The target is the secretion system C-terminal sorting domain-containing protein from Flavobacteriaceae.

Target sequence: MKKIYFILLLGFSFMAYAQDTIDFRNLKNEEITGFKLYPNPATADMVYVTTEKNDTKEIRIYDVFGELVLTDRISNKTLDISRLSPGVYVIQVTENKKSINRKLVVK

Starting binder sequence: DDSEYDVEVEGETEQESLARWILRNAIRELRRRGLISESEKRMLLRMANRATMDEMEALYNYLREYAKNQ

The predicted pose of the binder on its target:
């Protein structure tokens, strides 16, 4: 048996472990007119996520190791973050197929 | 206090700035969990501050796997 099969087997195992985690290279900020996230740092159970259009927004929040810790869909400006522990996060907001990534600090 | 490691990297893009912020805070979280020493934290923060985007991605992926295997 040639050692080449051993290398290919490792490659398969690596591919099988792919998961839905933050893409470090895909932290681009598209333009969402009027985007605001406040307060930040957050000190209460909610934050405001506002845009000029204020359409339905998809929310994804990741911890610093890229694990998804909160998803939500909001059709107003209020995002419930009561389930987040104090810490630092990345929040991704998508409105009308445009996405923006921001730091989120929870105290 | 780690604020001396939160330095502005001249000429970085917004994407690079966010990536570096994530990497710094992952290093701090490893320290908070007791998975690295204070001296290892400082070394890793200095590496993060000097890293290119490719180096940041490699270090970040290494640290994620390190955390997972503890």
């Amino acid at each position: 048996m040639k050692k080449i099969y051993f290398i290919l087997l490792l490659g398969f195992s690596f591919m099988a472990y792919a998961q839905d985690t933050i893409d470090f290279r895909n932290l681009k900020n598209e333009e969402i007119t009027g985007f605001k996230l406040y307060p930040n740092p957050a000190t209460a159970d909610m934050v405001y996520v506002t845009t000029e259009k204020n359409d339905t927004k998809e929310i994804r929040i990741y911890d610093v190791f890229g694990e998804l810790v909160l998803t939500d869909r909001i059709s107003n400006k209020t995002l419930d973050i009561s389930r987040l522990s104090p810490g630092v996060y990345v929040i991704q907001v998508t409105e009308n197929k445009k996405s923006i990534n921001r730091k989120l600090v929870v105290k | 206090d780690d604020s001396e490691y939160d330095v502005e990297v001249e000429g970085e893009t917004e994407q690079e700035s966010l990536a570096r912020w994530i990497l710094r805070n992952a290093i701090r979280e490893l320290r908070r969990r007791g998975l690295i020493s204070e001296s290892e934290k400082r070394m890793l923060l200095r590496m993060a501050n000097r890293a290119t985007m490719d180096e940041m991605e490699a270090l970040y992926n290494y640290l994620r796997e390190y955390a997972k295997n503890q």

All structures here are computed, and the effects on binding are predictions that no experiment has tested.

The first variant is I22R/M56L, made on the starting design, which is the running best for now. Binder Ile22, on helix 1, sits among target Phe24, Leu27, Val64 and Val90, while Met56, on helix 3, rests against target Phe24. The takeaway is that predicted binding deteriorates sharply. Arg22 keeps only the Phe24 contact, Leu56 has no steady partner, and new polar contacts elsewhere do not compensate. Placing a charge in a hydrophobic cluster is probably costly, though the two edits are not tested separately.

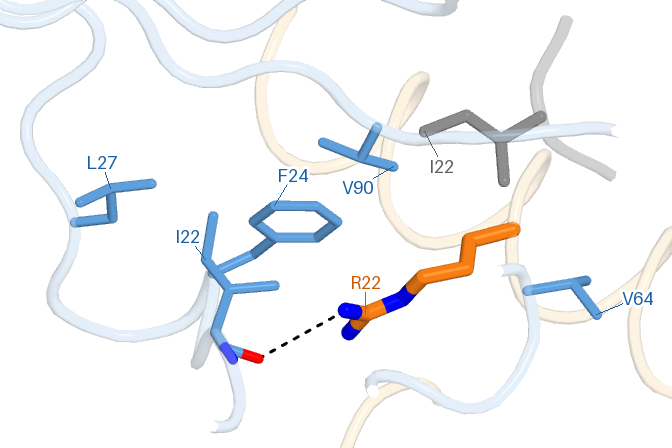
I22R with target Ile22, Phe24, Leu27, Val64 and Val90, showing the old side chain in gray, the new one in orange and target residues in blue. The close-ups each come from a single predicted structure, whose polar contacts are dashed; a bond that most other predictions lack is treated as absent in the text.

E29F changes a helix 1 glutamate that lies against target Val64 and Phe65. If you make this edit, predicted binding goes down steeply. Phe29 touches only Phe65, while binder Asn25 loses target Val64 and binder Arg33 loses Phe65. The rigid ring may disturb its neighbors' packing, even though the patch is hydrophobic.

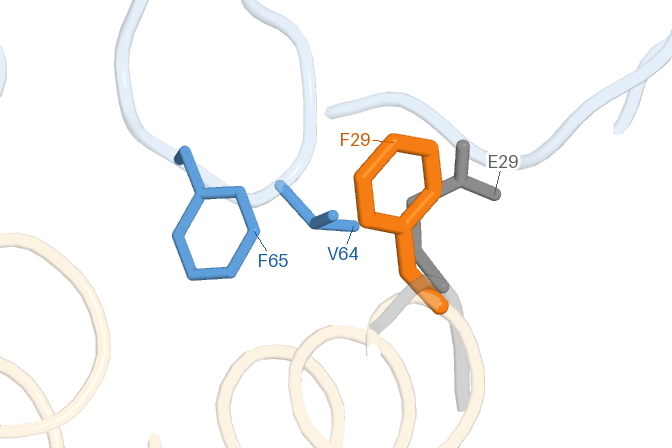
E29F with target Val64 and Phe65.

A67L enlarges a helix 3 alanine that touches target Phe65. Carrying this edit, the binder is predicted to interact more strongly with the target than the running best does. Leu67 has the same partner and plausibly covers more of its ring, outweighing the loss of binder Glu29's contact with target Val64 and binder Arg33's with Phe65. A67L is carried forward.

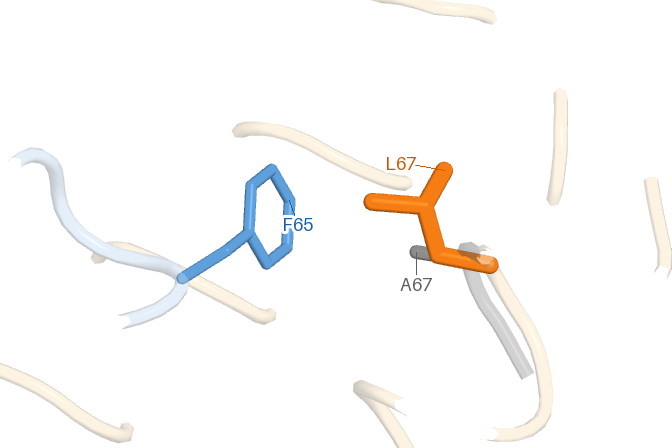
A67L with target Phe65.

M53W replaces a helix 3 methionine that, in the running best, leans on target Phe24. Modeled target engagement is comparable to that of the running best, and the edit is not kept. Trp53 also meets Phe24, while binder Gln15 loses its hydrogen bond to the backbone of target Arg25. There seems to be room for a large ring here, but no net reward.

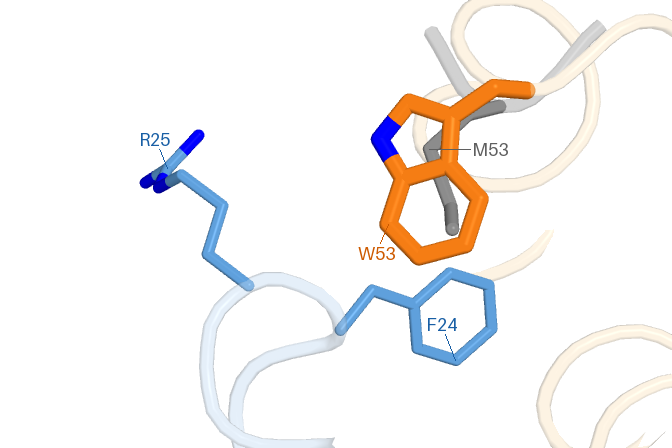
M53W with target Phe24 and Arg25.

Q15E/L67A pairs a helix 1 edit with a return to alanine beside target Phe65. Binder Gln15 hydrogen-bonds to the backbone of target Phe24 and Arg25 and touches Leu27 and Lys28. The variant is predicted to bind less strongly than the running best. Glu15 keeps only Lys28, consistent with a carboxylate being unable to donate hydrogen bonds. Ala67 still touches Phe65, but binder Arg64 loses its bond to that residue's backbone. Since leucine at 67 helps on its own, removing it may be enough to explain the decline.

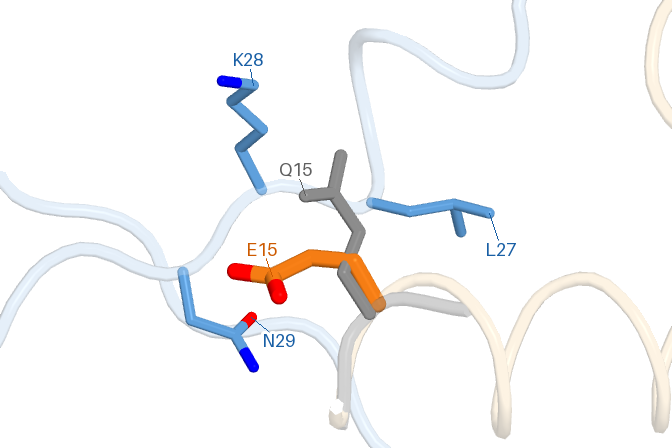
Q15E with target Leu27, Lys28 and Asn29, the old binder laid onto the new pose.

N25H/E29R alters two helix 1 residues: Asn25, which touches target Val64 and Val88, and Glu29, which touches target Phe65. Of the running best and this variant, the better predicted binder is the running best. Both new side chains keep the same partners, so the contacts do not explain the drop, and neither edit can be singled out.

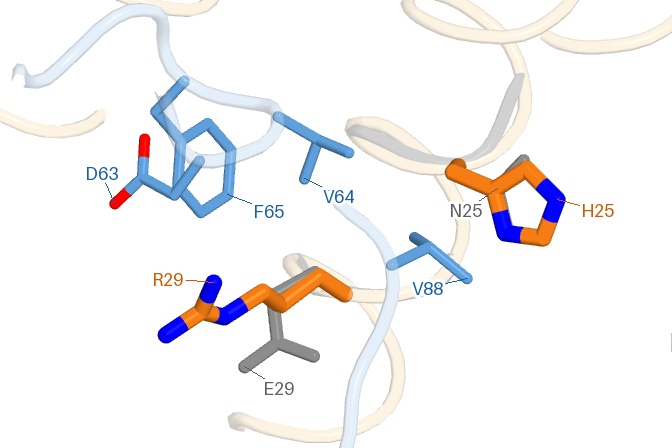
N25H/E29R with target Asp63, Val64, Phe65 and Val88, the old binder laid onto the new pose.

E29Y puts tyrosine in place of the glutamate next to target Phe65. The upshot is a large deterioration in predicted binding. Tyr29 still reaches Phe65, but binder Asn25 and Ala26 both lose target Val64. Both aromatics tried at 29 cost Asn25 this contact, which suggests that a ring here props helix 1 away from the target loop.

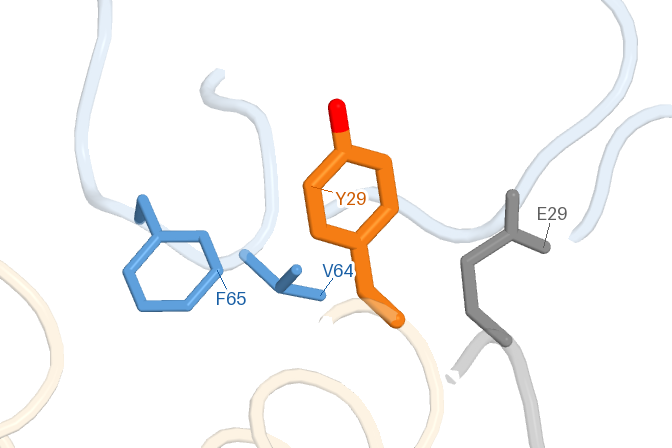
E29Y with target Val64 and Phe65.

A26L enlarges a helix 1 alanine that faces target Val64 and Phe65. Make this edit and computed binding falls a long way. Leu26 retains only Phe65, binder Ile22 and Asn25 come off Val64, and binder Leu30 comes off Phe65. The helix probably approaches the loop too closely here to fit leucine, unlike at position 67, where the same substitution helps.

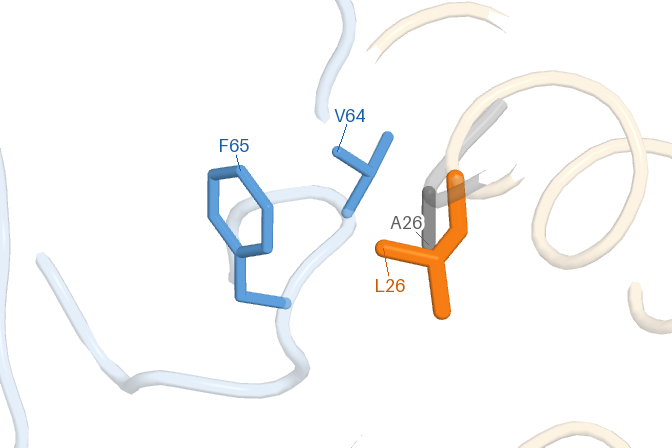
A26L with target Val64 and Phe65.

Q15E/M53F changes the glutamine bonded to the backbone of target Phe24 and Arg25, along with the methionine beside Phe24. Predicted engagement is about level with the running best, which stays in place. Glu15 again holds only target Lys28, Phe53 keeps Phe24, and binder Glu57 gains a contact with Phe24. Either the Gln15 hydrogen bonds are worth little, or the packing around Phe24 offsets their loss.

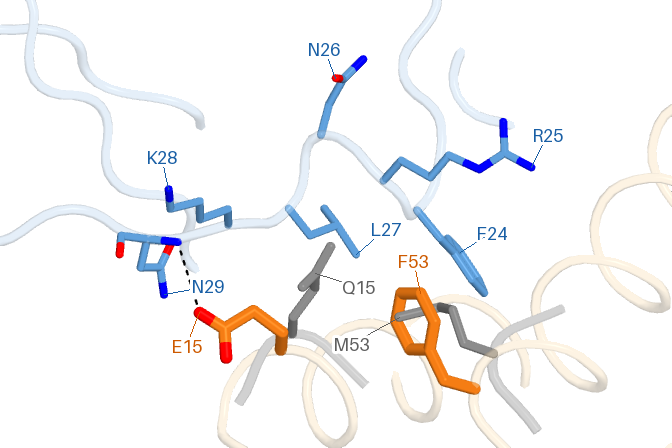
Q15E/M53F with target Phe24, Arg25, Asn26, Leu27, Lys28 and Asn29.

W21R replaces the helix 1 tryptophan that lies across target strand residues Val88, Tyr89 and Lys103. This variant is expected to bind far less strongly than the running best. It cannot be placed reliably on the target, so there are no new contacts to read. Arginine likely fails to replace the broad nonpolar face of the indole, and it would bring positive charge near Lys103.

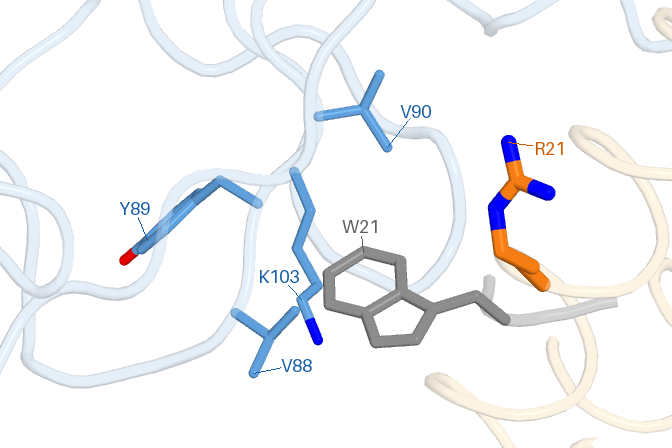
W21R with target Val88, Tyr89, Val90 and Lys103.

M43E/Y60H edits Met43 on helix 2, which has no lasting target contact, and Tyr60 on helix 3. Tyr60 touches target Phe24, Val64 and Phe65 and hydrogen-bonds to the backbone of Val64, Phe65 and Gly66. Between this variant and the running best, the prediction favors the variant. His60 keeps both phenylalanines and the bond to Val64, while Glu43 stays off the interface. The shorter contact list does not explain the gain. A smaller ring may fit more comfortably, or glutamate may suit the binder's surface better, but neither edit is isolated. Both are carried forward with A67L.

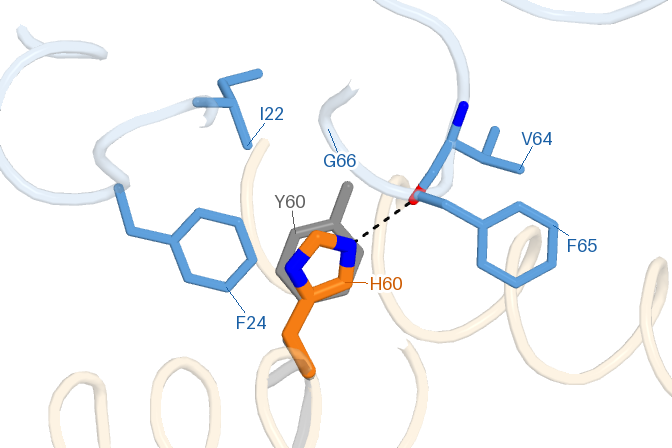
Y60H with target Ile22, Phe24, Val64, Phe65 and Gly66, the old binder laid onto the new pose.

M47K changes a helix 2 methionine that only grazes target Leu10. The takeaway here is that predicted binding holds steady, and the edit is not adopted. Lys47 finds no regular partner, so the original contact probably contributes little.

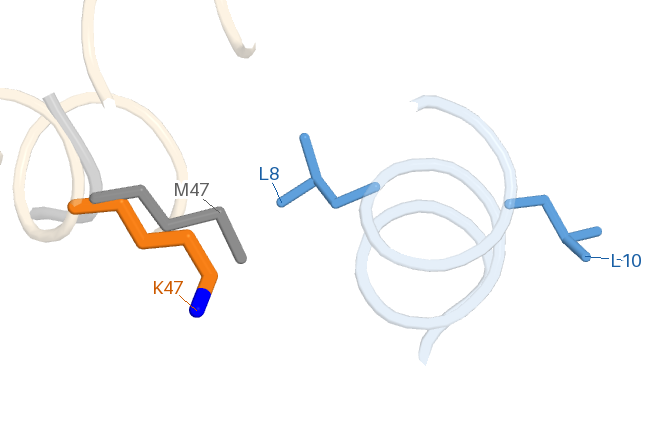
M47K with target Leu8 and Leu10.

W21V/A26Y shrinks the helix 1 residue lying on target Val88, Tyr89 and Lys103 and enlarges the one facing target Val64 and Phe65. Carrying both edits, the binder forms a modeled interaction far weaker than that of the running best. No dependable bound arrangement emerges. Lost tryptophan packing and crowding at 26 would each fit the earlier single edits, but their shares are unknown.

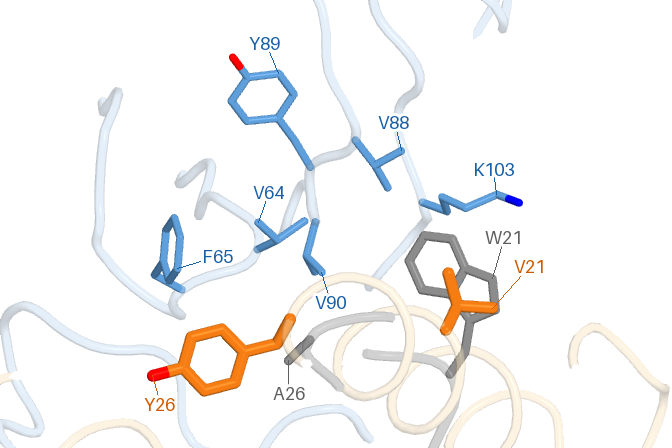
W21V/A26Y with target Val64, Phe65, Val88, Tyr89, Val90 and Lys103.

S17R/M53L changes a helix 1 serine with no stable target contact and the methionine against target Phe24. Computed engagement is comparable to that of the running best, so neither edit is kept. Arg17 gains no partner, Leu53 maintains the Phe24 contact, and binder Glu57 loses its salt bridge to target Arg25. That bridge appears dispensable, at least in this variant.

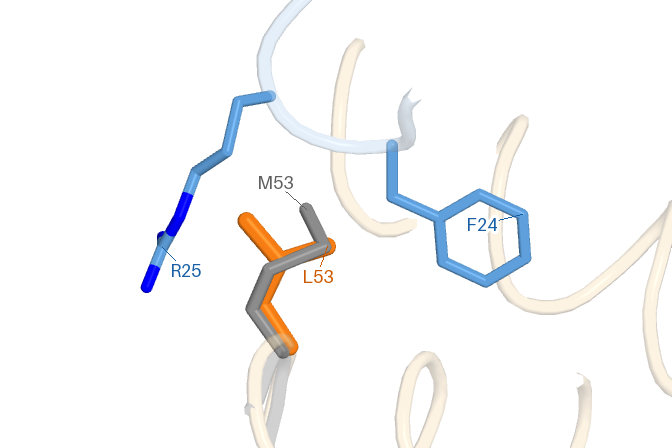
M53L with target Phe24 and Arg25, the old binder laid onto the new pose.

N25Q/M53L combines the same edit beside target Phe24 with a longer amide at binder position 25, where asparagine touches target Val64 and Val88. The variant is predicted to bind about as strongly as the running best and is set aside. Both positions keep their partners, although binder Trp21 loses target Tyr89 and binder Arg64 no longer packs against target Phe65. These conservative swaps seem to preserve enough of the fit.

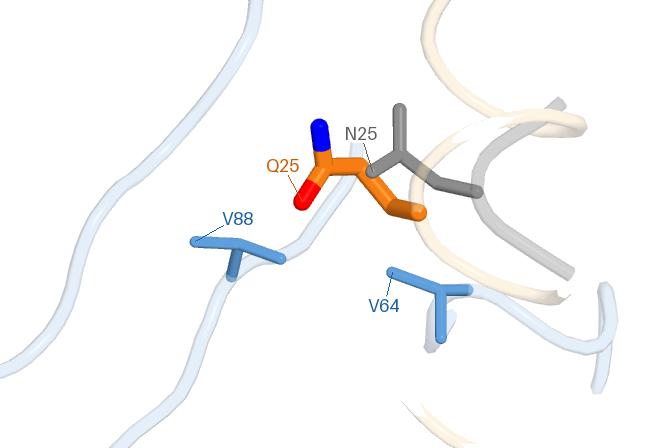
N25Q, from the paired variant, with target Val64 and Val88.

N25Q alone lengthens the helix 1 side chain next to target Val64 and Val88. Of this variant and the running best, neither is the clearly better predicted binder, and Asn25 stays. Gln25 touches the same two valines, suggesting that the extra methylene is tolerated but adds little.

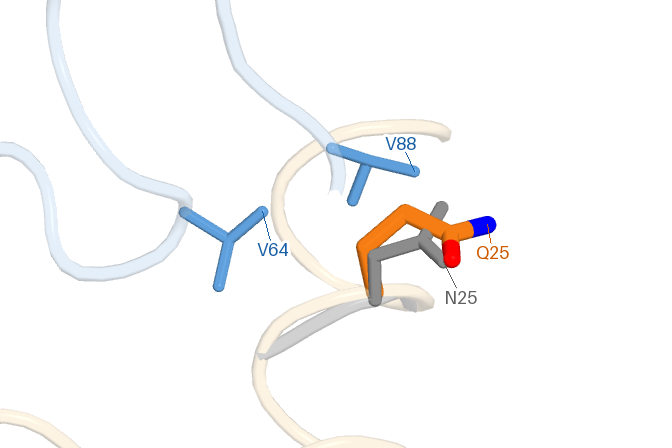
N25Q with target Val64 and Val88.

The best design overall is M43E/Y60H/A67L. It is predicted to bind far better than the starting design, and its interface is modeled with confidence.

Final sequence: DDSEYDVEVEGETEQESLARWILRNAIRELRRRGLISESEKRELLRMANRATMDEMEALHNYLREYLKNQ

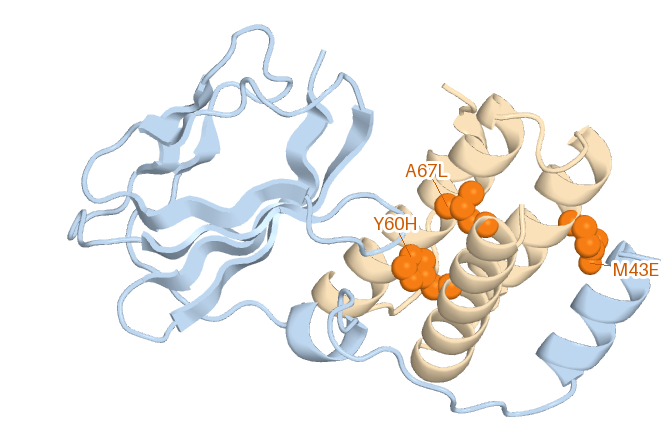
The whole final complex, with the target in pale blue, the binder in pale orange and the side chains that differ from the start as orange spheres.

The predictions favor a binder that fits helices 1 and 3 closely against the target's hydrophobic surface around Phe24, Leu27, Val64, Phe65, Val88 and Val90. On helix 1, this means a broad aromatic such as Trp21 over the target strands and a small Ala26 against the Val64–Phe65 loop. It probably also means a nonpolar residue at 22, with Leu18 packing alongside. Position 25 accepts either asparagine or glutamine, and glutamate fares best of the residues tried at 29.

On helix 3, the predictions favor leucine over alanine at 67, against target Phe65. Histidine at 60, touching both phenylalanines and bonding to the loop backbone, is favored when accompanied by Glu43. Binder Asp54, Glu57 and Arg64 add salt bridges to target Arg25 and Glu67, though none is edited directly. Position 53 tolerates several hydrophobic side chains without clear gain. The changes to avoid are replacing Trp21, adding bulk at 26, placing an aromatic ring at 29 and, on the evidence of one paired edit, putting a charge at 22.